Scientist: The target is a DNA mismatch endonuclease, or patch repair protein, from Actinomycetes. The site mixes exposed hydrophobic side chains with charged ones, many of them arginines. How does a small helical binder cover the greasy parts while accommodating the charges?

The target's sequence is: MSTDQPVPRDEGVSRRMRSQREFDTGIEVTLRKLLWNRGLRYRVHAQVIPGTRRKVDLVFPRAKVAVFVDGCFWHGCPRHYTAPANNNSWWLKKVTVNRARDIDSFKRLRAANWRVIRVWEHQDLVLAADRIEVLVRAGGKLDM

The starting binder's sequence is: MSEAEEEREFLRFLLRLAEVLWEAMNKVQDEQERRRKRGESTDRLDRIYEALKEAFPAALRIARELI

Folding the sequences together gives this model.
């Protein structure tokens, strides 16, 4: 029985980068399965942030709920954000840029009456899915 | 205010309550992690977290009754 692993290219460097992306998307995929199993239907990687081409990981357009699934390493979560001693690394600079972009994205969405939900990789995904479900279903009822 | 409108306002209140509980859970977890890294006890925070972890799903269950 063969593994279901896509290996589109034969580059060693590309394999490492794909592995990092696969880890990050693994958390997103797990949350998507939890939401799907609850009967929720979403759009993925949708361009709904006004005035930008940025994409939102998961959206519920009717309920106007936007969900960001963020890795702790690149987005500087409160739990795992610890600047290394004597850090002037490009890592800190990249995290700072990501956090600023996140703030701008959330602000734009909220100004357009979207509810913005951020789910960190370290959070309990079952509880996060329960939270998302209730918010989405309540929005649908309030729209009706 | 109509009865339906009153129910929607109460649902909004319950959702806000659930959000506050969610935020509290995360803040307690953040402090638990900080104390663990410093080798400090988290016993009191653990008890607080468990109480919040019971309250949050309960708030969601109540909100579901109104959806």
């Amino acid at each position: 029985m063969s593994t279901d692993q896509p290996v589109p290219r034969d580059e060693g460097v590309s394999r490492r980068m794909r592995s990092q992306r696969e880890f990050d998307t693994g958390i997103e995929v797990t949350l998507r399965k939890l939401l799907w199993n609850r009967g929720l239907r979403y759009r993925v990687h949708a361009q709904v942030i006004p005035g930008t081409r940025r994409k939102v990981d998961l959206v519920f357009p009717r309920a106007k709920v936007a969900v960001f699934v963020d890795g702790c390493f690149w987005h500087g979560c409160p739990r795992h954000y610890t600047a290394p001693a004597n850090n002037n690394s490009w890592w800190l600079k990249k995290v700072t840029v990501n956090r600023a972009r996140d703030i701008d994205s959330f602000k734009r969405l909220r100004a357009a009456n979207w509810r913005v939900i951020r789910v960190w990789e370290h959070q309990d995904l079952v509880l996060a899915a329960d939270r998302i479900e209730v918010l989405v279903r309540a929005g649908g009822k309030l729209d009706m | 205010m109509s009865e339906a409108e009153e129910e929607r306002e109460f649902l909004r209140f319950l959702l806000r309550l659930a959000e506050v509980l969610w935020e509290a859970m995360n803040k307690v977890q953040d402090e638990q992690e900080r104390r663990r890294k410093r080798g400090e006890s988290t016993d009191r925070l653990d008890r607080i977290y468990e109480a919040l972890k019971e309250a949050f799903p309960a708030a969601l269950r109540i909100a579901r009754e109104l959806i």

Colleague: All the structures and binding outcomes here come from prediction, and none from experiment. The binder has two helices and 67 residues, so any higher number belongs to the target. Each step is compared with the baseline, the best design up to that point.

Scientist: The first step is Glu7Pro, Lys37Tyr and Leu60Ser. Glu7 forms a salt bridge with the target's Lys141, Lys37 grazes Arg79 and Thr82, and Leu60, in the second helix, rests on Asp130 and Val134. What happens?

Colleague: It ranks worse. Pro7 and Tyr37 make no lasting contact, Ser60 only brushes Val134, and the backbone hydrogen bond from the binder's Leu66 to Lys141 disappears. Lost charge pairing and hydrophobic cover probably both contribute.

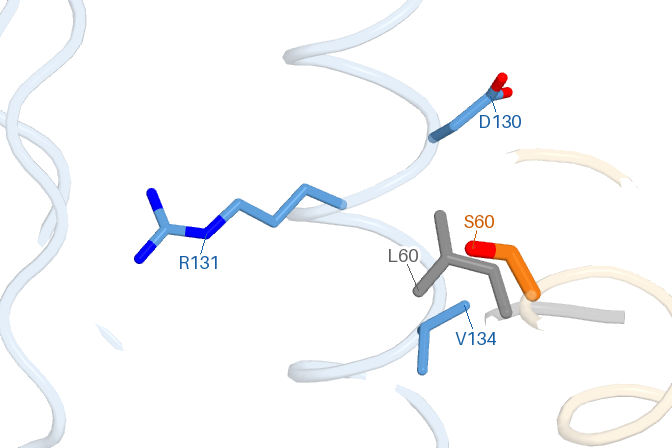
Leu60Ser beside the target's Asp130, Arg131 and Val134, with the old side chain gray, the new one orange and target residues blue. The close-ups each come from a single predicted structure, whose polar contacts are dashed; only those that persist from model to model count as bonds in the text.

Scientist: What about Arg12Gln, Asp30Tyr and Ile67Arg? Arg12 lies against the target's Leu142, Asp30 against Pro78, and the terminal Ile67 against Arg137 and Ala138.

Colleague: Predicted affinity falls sharply, and no reliable binding arrangement emerges. Arginine at 67 would bring positive charge toward Arg137, which may be unfavorable, but the three effects cannot be separated.

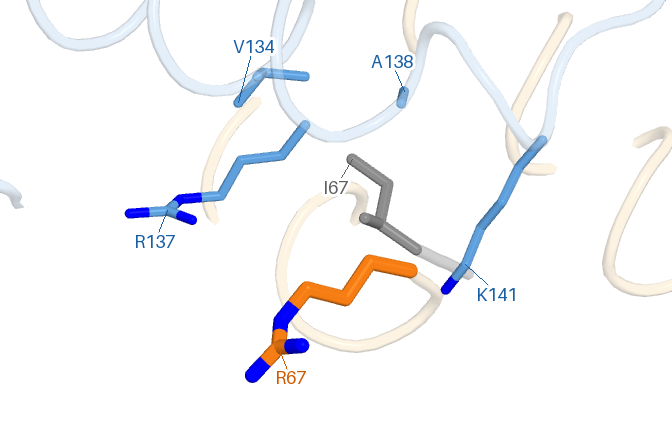
Ile67Arg with the target's Val134, Arg137, Ala138 and Lys141.

Scientist: Suppose Ile67Ala trims that same contact, while Glu33Lys replaces a glutamate lying against the target's Arg79?

Colleague: That is a far poorer predicted binder, again without a dependable placement. Alanine would cover less surface, and lysine would put like charges together. Either could be responsible.

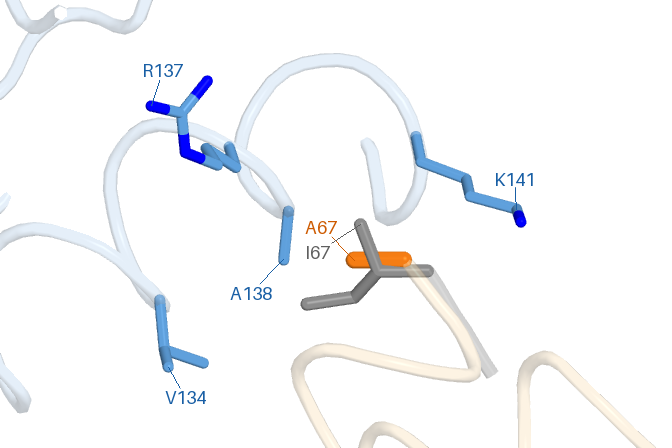
Ile67Ala with the target's Val134, Arg137, Ala138 and Lys141.

Scientist: Next come Asp30Glu, Leu60Glu and Ile67Met, at the contacts with the target's Pro78, its Asp130 and Val134, and its Arg137 and Ala138, respectively.

Colleague: The variant ranks far worse, and its position on the target is uncertain. Glu60 is a plausible culprit, since it would set a carboxylate beside both an aspartate and a hydrophobic valine.

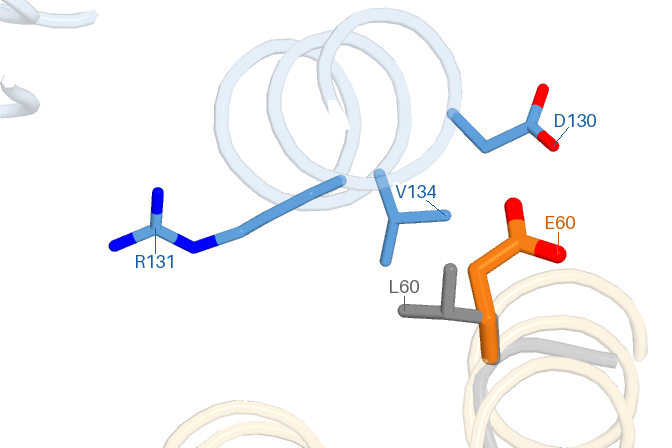
Leu60Glu, laid onto the earlier design's pose, with the target's Asp130, Arg131 and Val134.

Scientist: And Leu11Gln, Arg12Gln and Glu33Pro? Leu11 and Arg12 both touch the target's Leu142, and Glu33 touches Arg79.

Colleague: Predicted affinity falls a long way, with no trustworthy complex to inspect. Glutamine at 11 would weaken a leucine pairing, and proline, lacking a backbone amide hydrogen, could disrupt the first helix.

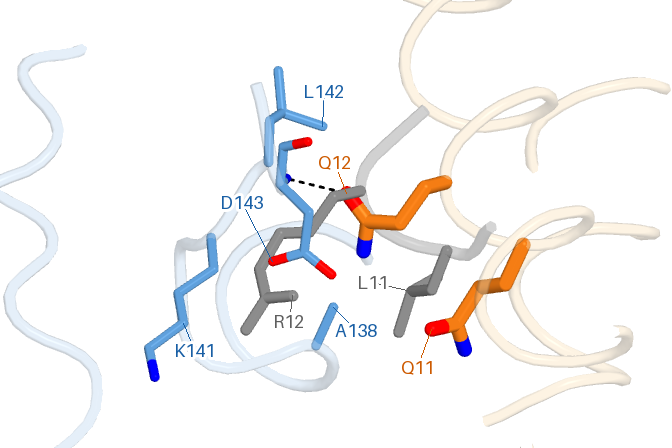
Arg12Gln and Leu11Gln with the target's Ala138, Lys141, Leu142 and Asp143.

Scientist: Take Trp22Phe with Ile67Met. Trp22 spreads across the target's Gln123, Leu127, Ala128 and Arg131, and Ile67 sits on Arg137 and Ala138.

Colleague: It ranks far worse and has no convincing docked position. Both replacements are hydrophobic, so shape may matter: phenylalanine is smaller than tryptophan and lacks its hydrogen bond donor, while methionine lacks isoleucine's branch.

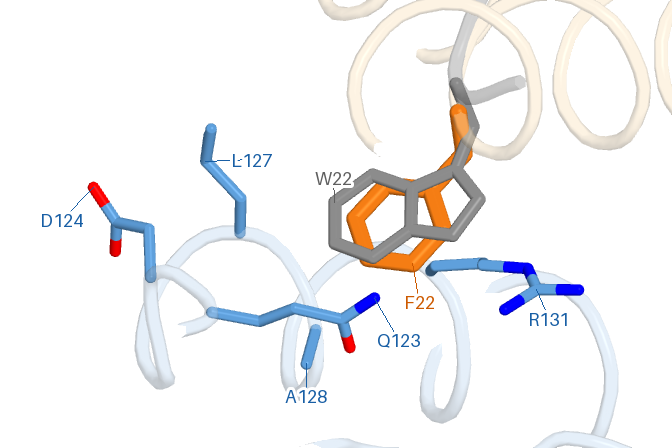
Trp22Phe with the target's Gln123, Asp124, Leu127, Ala128 and Arg131.

Scientist: How about Arg8Ile, Arg64Trp and Ile67Met? Arg8 just reaches the target's Leu142. Arg64 forms salt bridges with Asp130 and Glu133 and leans on Val134, near Ile67's patch.

Colleague: This is a much poorer predicted binder, with no reliable placement. Tryptophan cannot replace those salt bridges. Every variant that alters Ile67 has also fared badly, which suggests it matters, although it never changes alone.

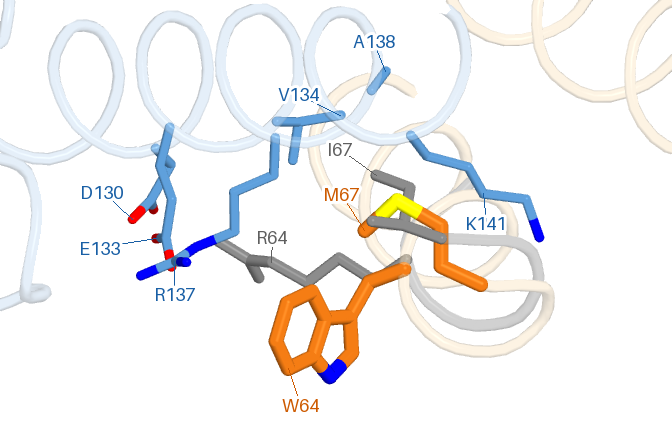
Ile67Met and Arg64Trp, laid onto the earlier design's pose, with the target's Asp130, Glu133, Val134, Arg137, Ala138 and Lys141.

Scientist: Then there are Glu23Asp in the first helix and Gly39Ala in the connecting loop. Neither original residue keeps contact with the target.

Colleague: The pair ranks better and becomes the baseline. The new residues make no steady contact either, so the interface doesn't explain the gain. Alanine might stiffen the loop, but that is a guess.

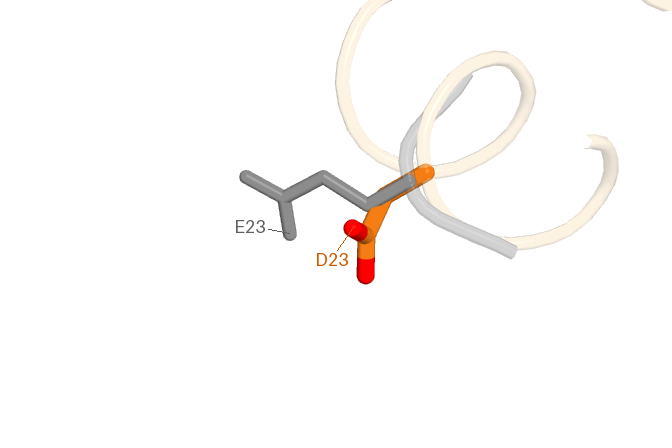
Glu23Asp, with no target residue close enough to be drawn.

Scientist: From there, what do Glu19Ala and Pro57Lys do? Glu19 has a salt bridge to the target's Arg131, and Pro57 hardly reaches Leu127.

Colleague: Predicted affinity rises, and both carry forward. Lys57 now lies against Leu127, while Ala19 only grazes Arg131. The binder's Arg8 shifts from Leu142 to Lys141, Leu15 gains contact with Leu142, and Arg12 hydrogen bonds to that residue's backbone. Trp22 loses its contact with Arg131, and Asn26 its hydrogen bond to Gln123. Removing a proline may steady the second helix, and alanine also suits helices. Evidently the salt bridge can be spared in this combination.

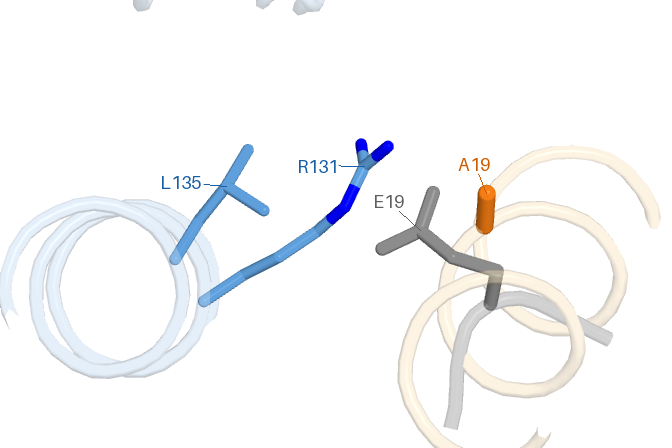
Glu19Ala with the target's Arg131 and Leu135.

Scientist: Now consider Arg8Ala and Phe56Leu. Arg8 rests on the target's Lys141 and Met144, and Phe56 on Leu127 and Arg131.

Colleague: The result ranks worse. Ala8 scarcely reaches its neighbors, and Leu56 keeps only Leu127. The binder's Trp22 regains Arg131 and its Lys53 pairs with Asp124, but that apparently fails to make up for the smaller side chains.

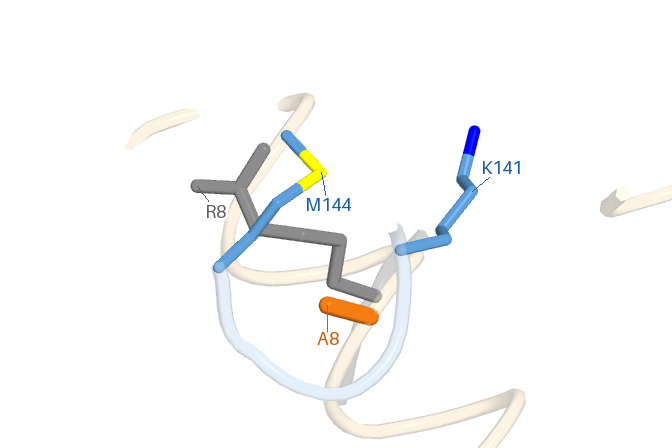
Arg8Ala with the target's Lys141 and Met144.

Scientist: What of Leu11Glu and Leu66Ile? Leu11 touches the target's Lys141 and Leu142, and Leu66 makes its backbone hydrogen bond to Lys141.

Colleague: Predicted affinity falls steeply, and the binder finds no dependable position. Glutamate could in principle pair with lysine, but it would be a poor partner for Leu142. Isoleucine's branch near the backbone might also disturb the helix end.

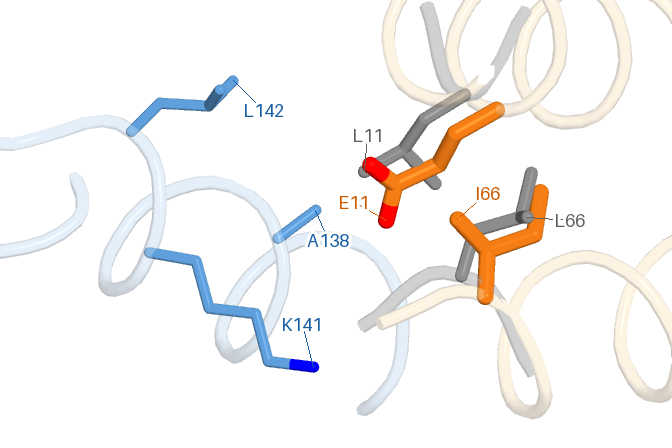
Leu11Glu and Leu66Ile with the target's Ala138, Lys141 and Leu142.

Scientist: Leu15Asp and Gln29Asp add acids. Leu15 lies on the target's Leu135 and Leu142, while Gln29 lightly touches Arg79, His122 and Gln123.

Colleague: They make a poorer predicted binder. Asp29 gains a salt bridge to Arg79 and a hydrogen bond to His122. However, Asp15 loses Leu135, and the nearby bonds from Glu7 to Lys141 and from Arg12 to Leu142 vanish. Placing a charge among leucines probably costs more than the new pairings return.

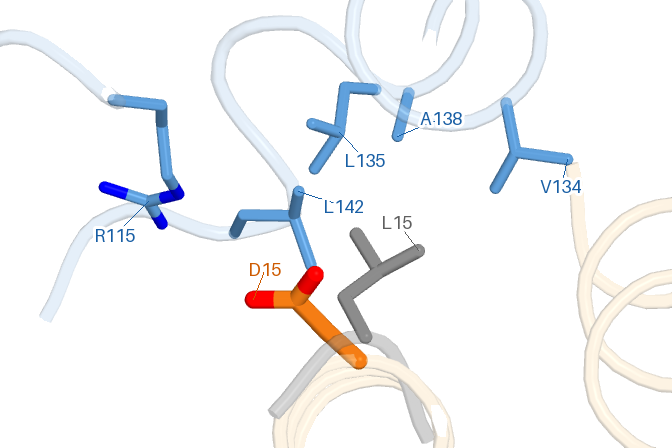
Leu15Asp with the target's Arg115, Val134, Leu135, Ala138 and Leu142.

Scientist: And Leu11Lys with Lys57Gln? Those residues currently touch the target's Lys141 and Leu142, and its Leu127, respectively.

Colleague: That ranks far worse. Gln57 still meets Leu127, and Lys11 touches Ala138 and Leu142. But Glu7 and Arg8 lose their interactions with Lys141, and Arg64 loses its salt bridge to Asp130. Variants with neutral polar, acidic or basic replacements at 11 have all done badly, so I infer that it needs a hydrophobic side chain.

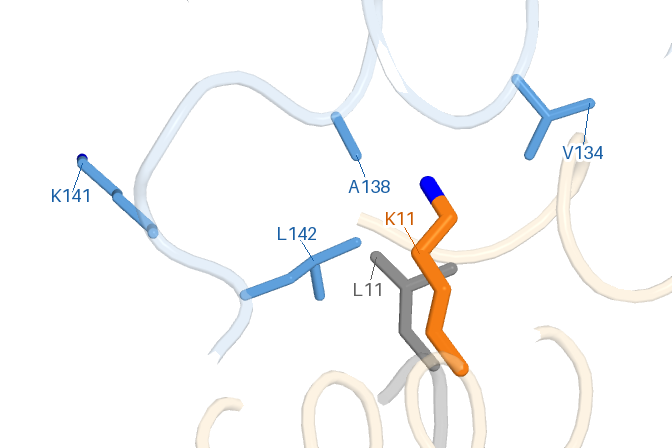
Leu11Lys with the target's Val134, Ala138, Lys141 and Leu142.

Scientist: Another step combines Trp22Arg, Lys37Leu and Leu66Ile. Trp22 covers the target's Gln123, Leu127 and Ala128, Lys37 brushes Arg79 and Thr82, and Leu66 bonds to Lys141.

Colleague: Predicted affinity falls greatly, leaving no credible arrangement. Like phenylalanine earlier, arginine may be unable to replace tryptophan's broad ring. Still, Leu66Ile also appears in an earlier large loss, so the cause remains open.

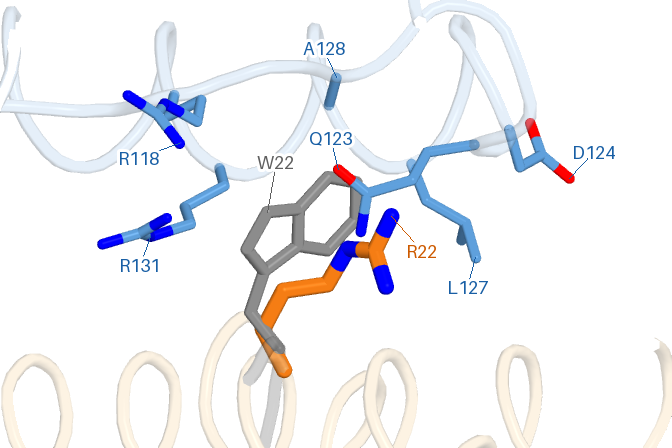
Trp22Arg, laid onto the earlier design's pose, with the target's Arg118, Gln123, Asp124, Leu127, Ala128 and Arg131.

Scientist: What happens with Glu6Arg, Asp30Val and Lys53Val? Glu6 has no steady partner, Asp30 touches the target's Pro78, and Lys53 touches Leu127.

Colleague: This is a better predicted binder, and all three enter the baseline. Val30 rests on both Pro78 and Arg79, Val53 keeps Leu127, and Arg6 has no lasting contact. The valines plausibly suit proline and leucine better than charged residues do, though no single substitution can claim the gain.

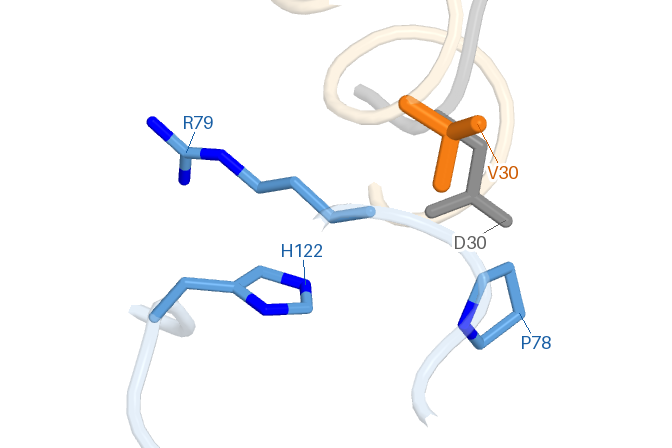
Asp30Val with the target's Pro78, Arg79 and His122.

Scientist: Next are Glu9Arg, Phe10Ile and Arg12Gln. Glu9 and Phe10 make no steady contact. Arg12 lies on the target's Leu142 and hydrogen bonds to the backbones of Leu142 and Met144.

Colleague: It ranks about the same, so the baseline stays. Arg9 and Ile10 remain without partners. Gln12 keeps the packing but loses the hydrogen bonds, which may be too exposed to water to add much.

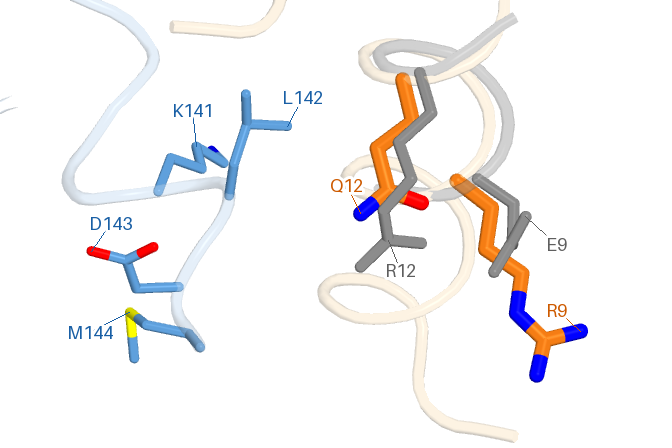
Arg12Gln and Glu9Arg with the target's Lys141, Leu142, Asp143 and Met144.

Scientist: And Arg12Gln, at that same contact, with Glu40Lys, where the loop has no steady hold on the target?

Colleague: Predicted affinity is essentially unchanged. Gln12 again rests on Leu142, and Lys40 finds no partner, which probably explains why reversing that charge matters little.

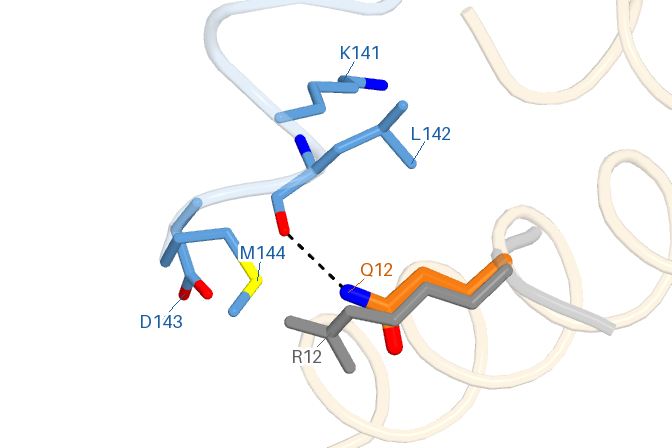
Arg12Gln with the target's Lys141, Leu142, Asp143 and Met144.

Scientist: What if the same Arg12Gln accompanies Ala4Glu, at another position without steady target contact?

Colleague: The ranking is again level, and neither is kept. Glu4 makes no steady contact, and Gln12 retains Leu142. This tolerance suggests that the earlier large losses involving Arg12Gln came from the accompanying substitutions, though the baseline was different then.

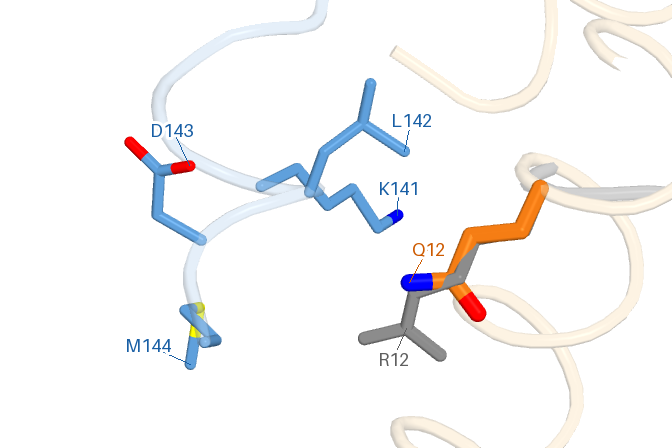
Arg12Gln beside the target's Lys141, Leu142, Asp143 and Met144.

Scientist: Which design comes out best overall?

Colleague: The one carrying Glu6Arg, Glu19Ala, Glu23Asp, Asp30Val, Gly39Ala, Lys53Val and Pro57Lys. It ranks far better than the start, and its interface is confidently predicted.

Its sequence is: MSEAEREREFLRFLLRLAAVLWDAMNKVQVEQERRRKRAESTDRLDRIYEALVEAFKAALRIARELI

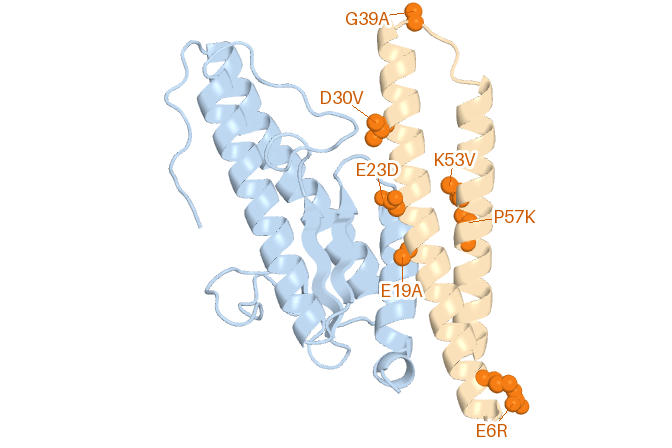
The whole final complex, with the target pale blue, the binder pale orange and the side chains that differ from the start as orange spheres.

Scientist: So what does this target want from a binder?

Colleague: The predictions favor hydrophobic cover along the target's helical surface. The binder's Leu11 and Leu15 cover Leu142, and Leu60 and Ile67 cover Val134. Trp22 and Phe56 supply large rings over Leu127, flanked by Val53 and Lys57, and Trp22 also hydrogen bonds to Gln123 and the backbone of Arg118. A small hydrophobic residue at 30 suits the loop at Pro78.

Around that cover, they favor keeping acidic Glu7 by Lys141, basic Arg64 by Asp130, a long side chain at 8, and Leu66 with its backbone bond. Position 12 accepts glutamine, and 19 can do without its salt bridge.

Since the substitutions come in groups, these preferences are inferences. The predictions argue against polar or charged residues at 11, 15 and 60, replacing Trp22 or Ile67, introducing proline into the helices, and giving up hydrophobic packing to gain a salt bridge.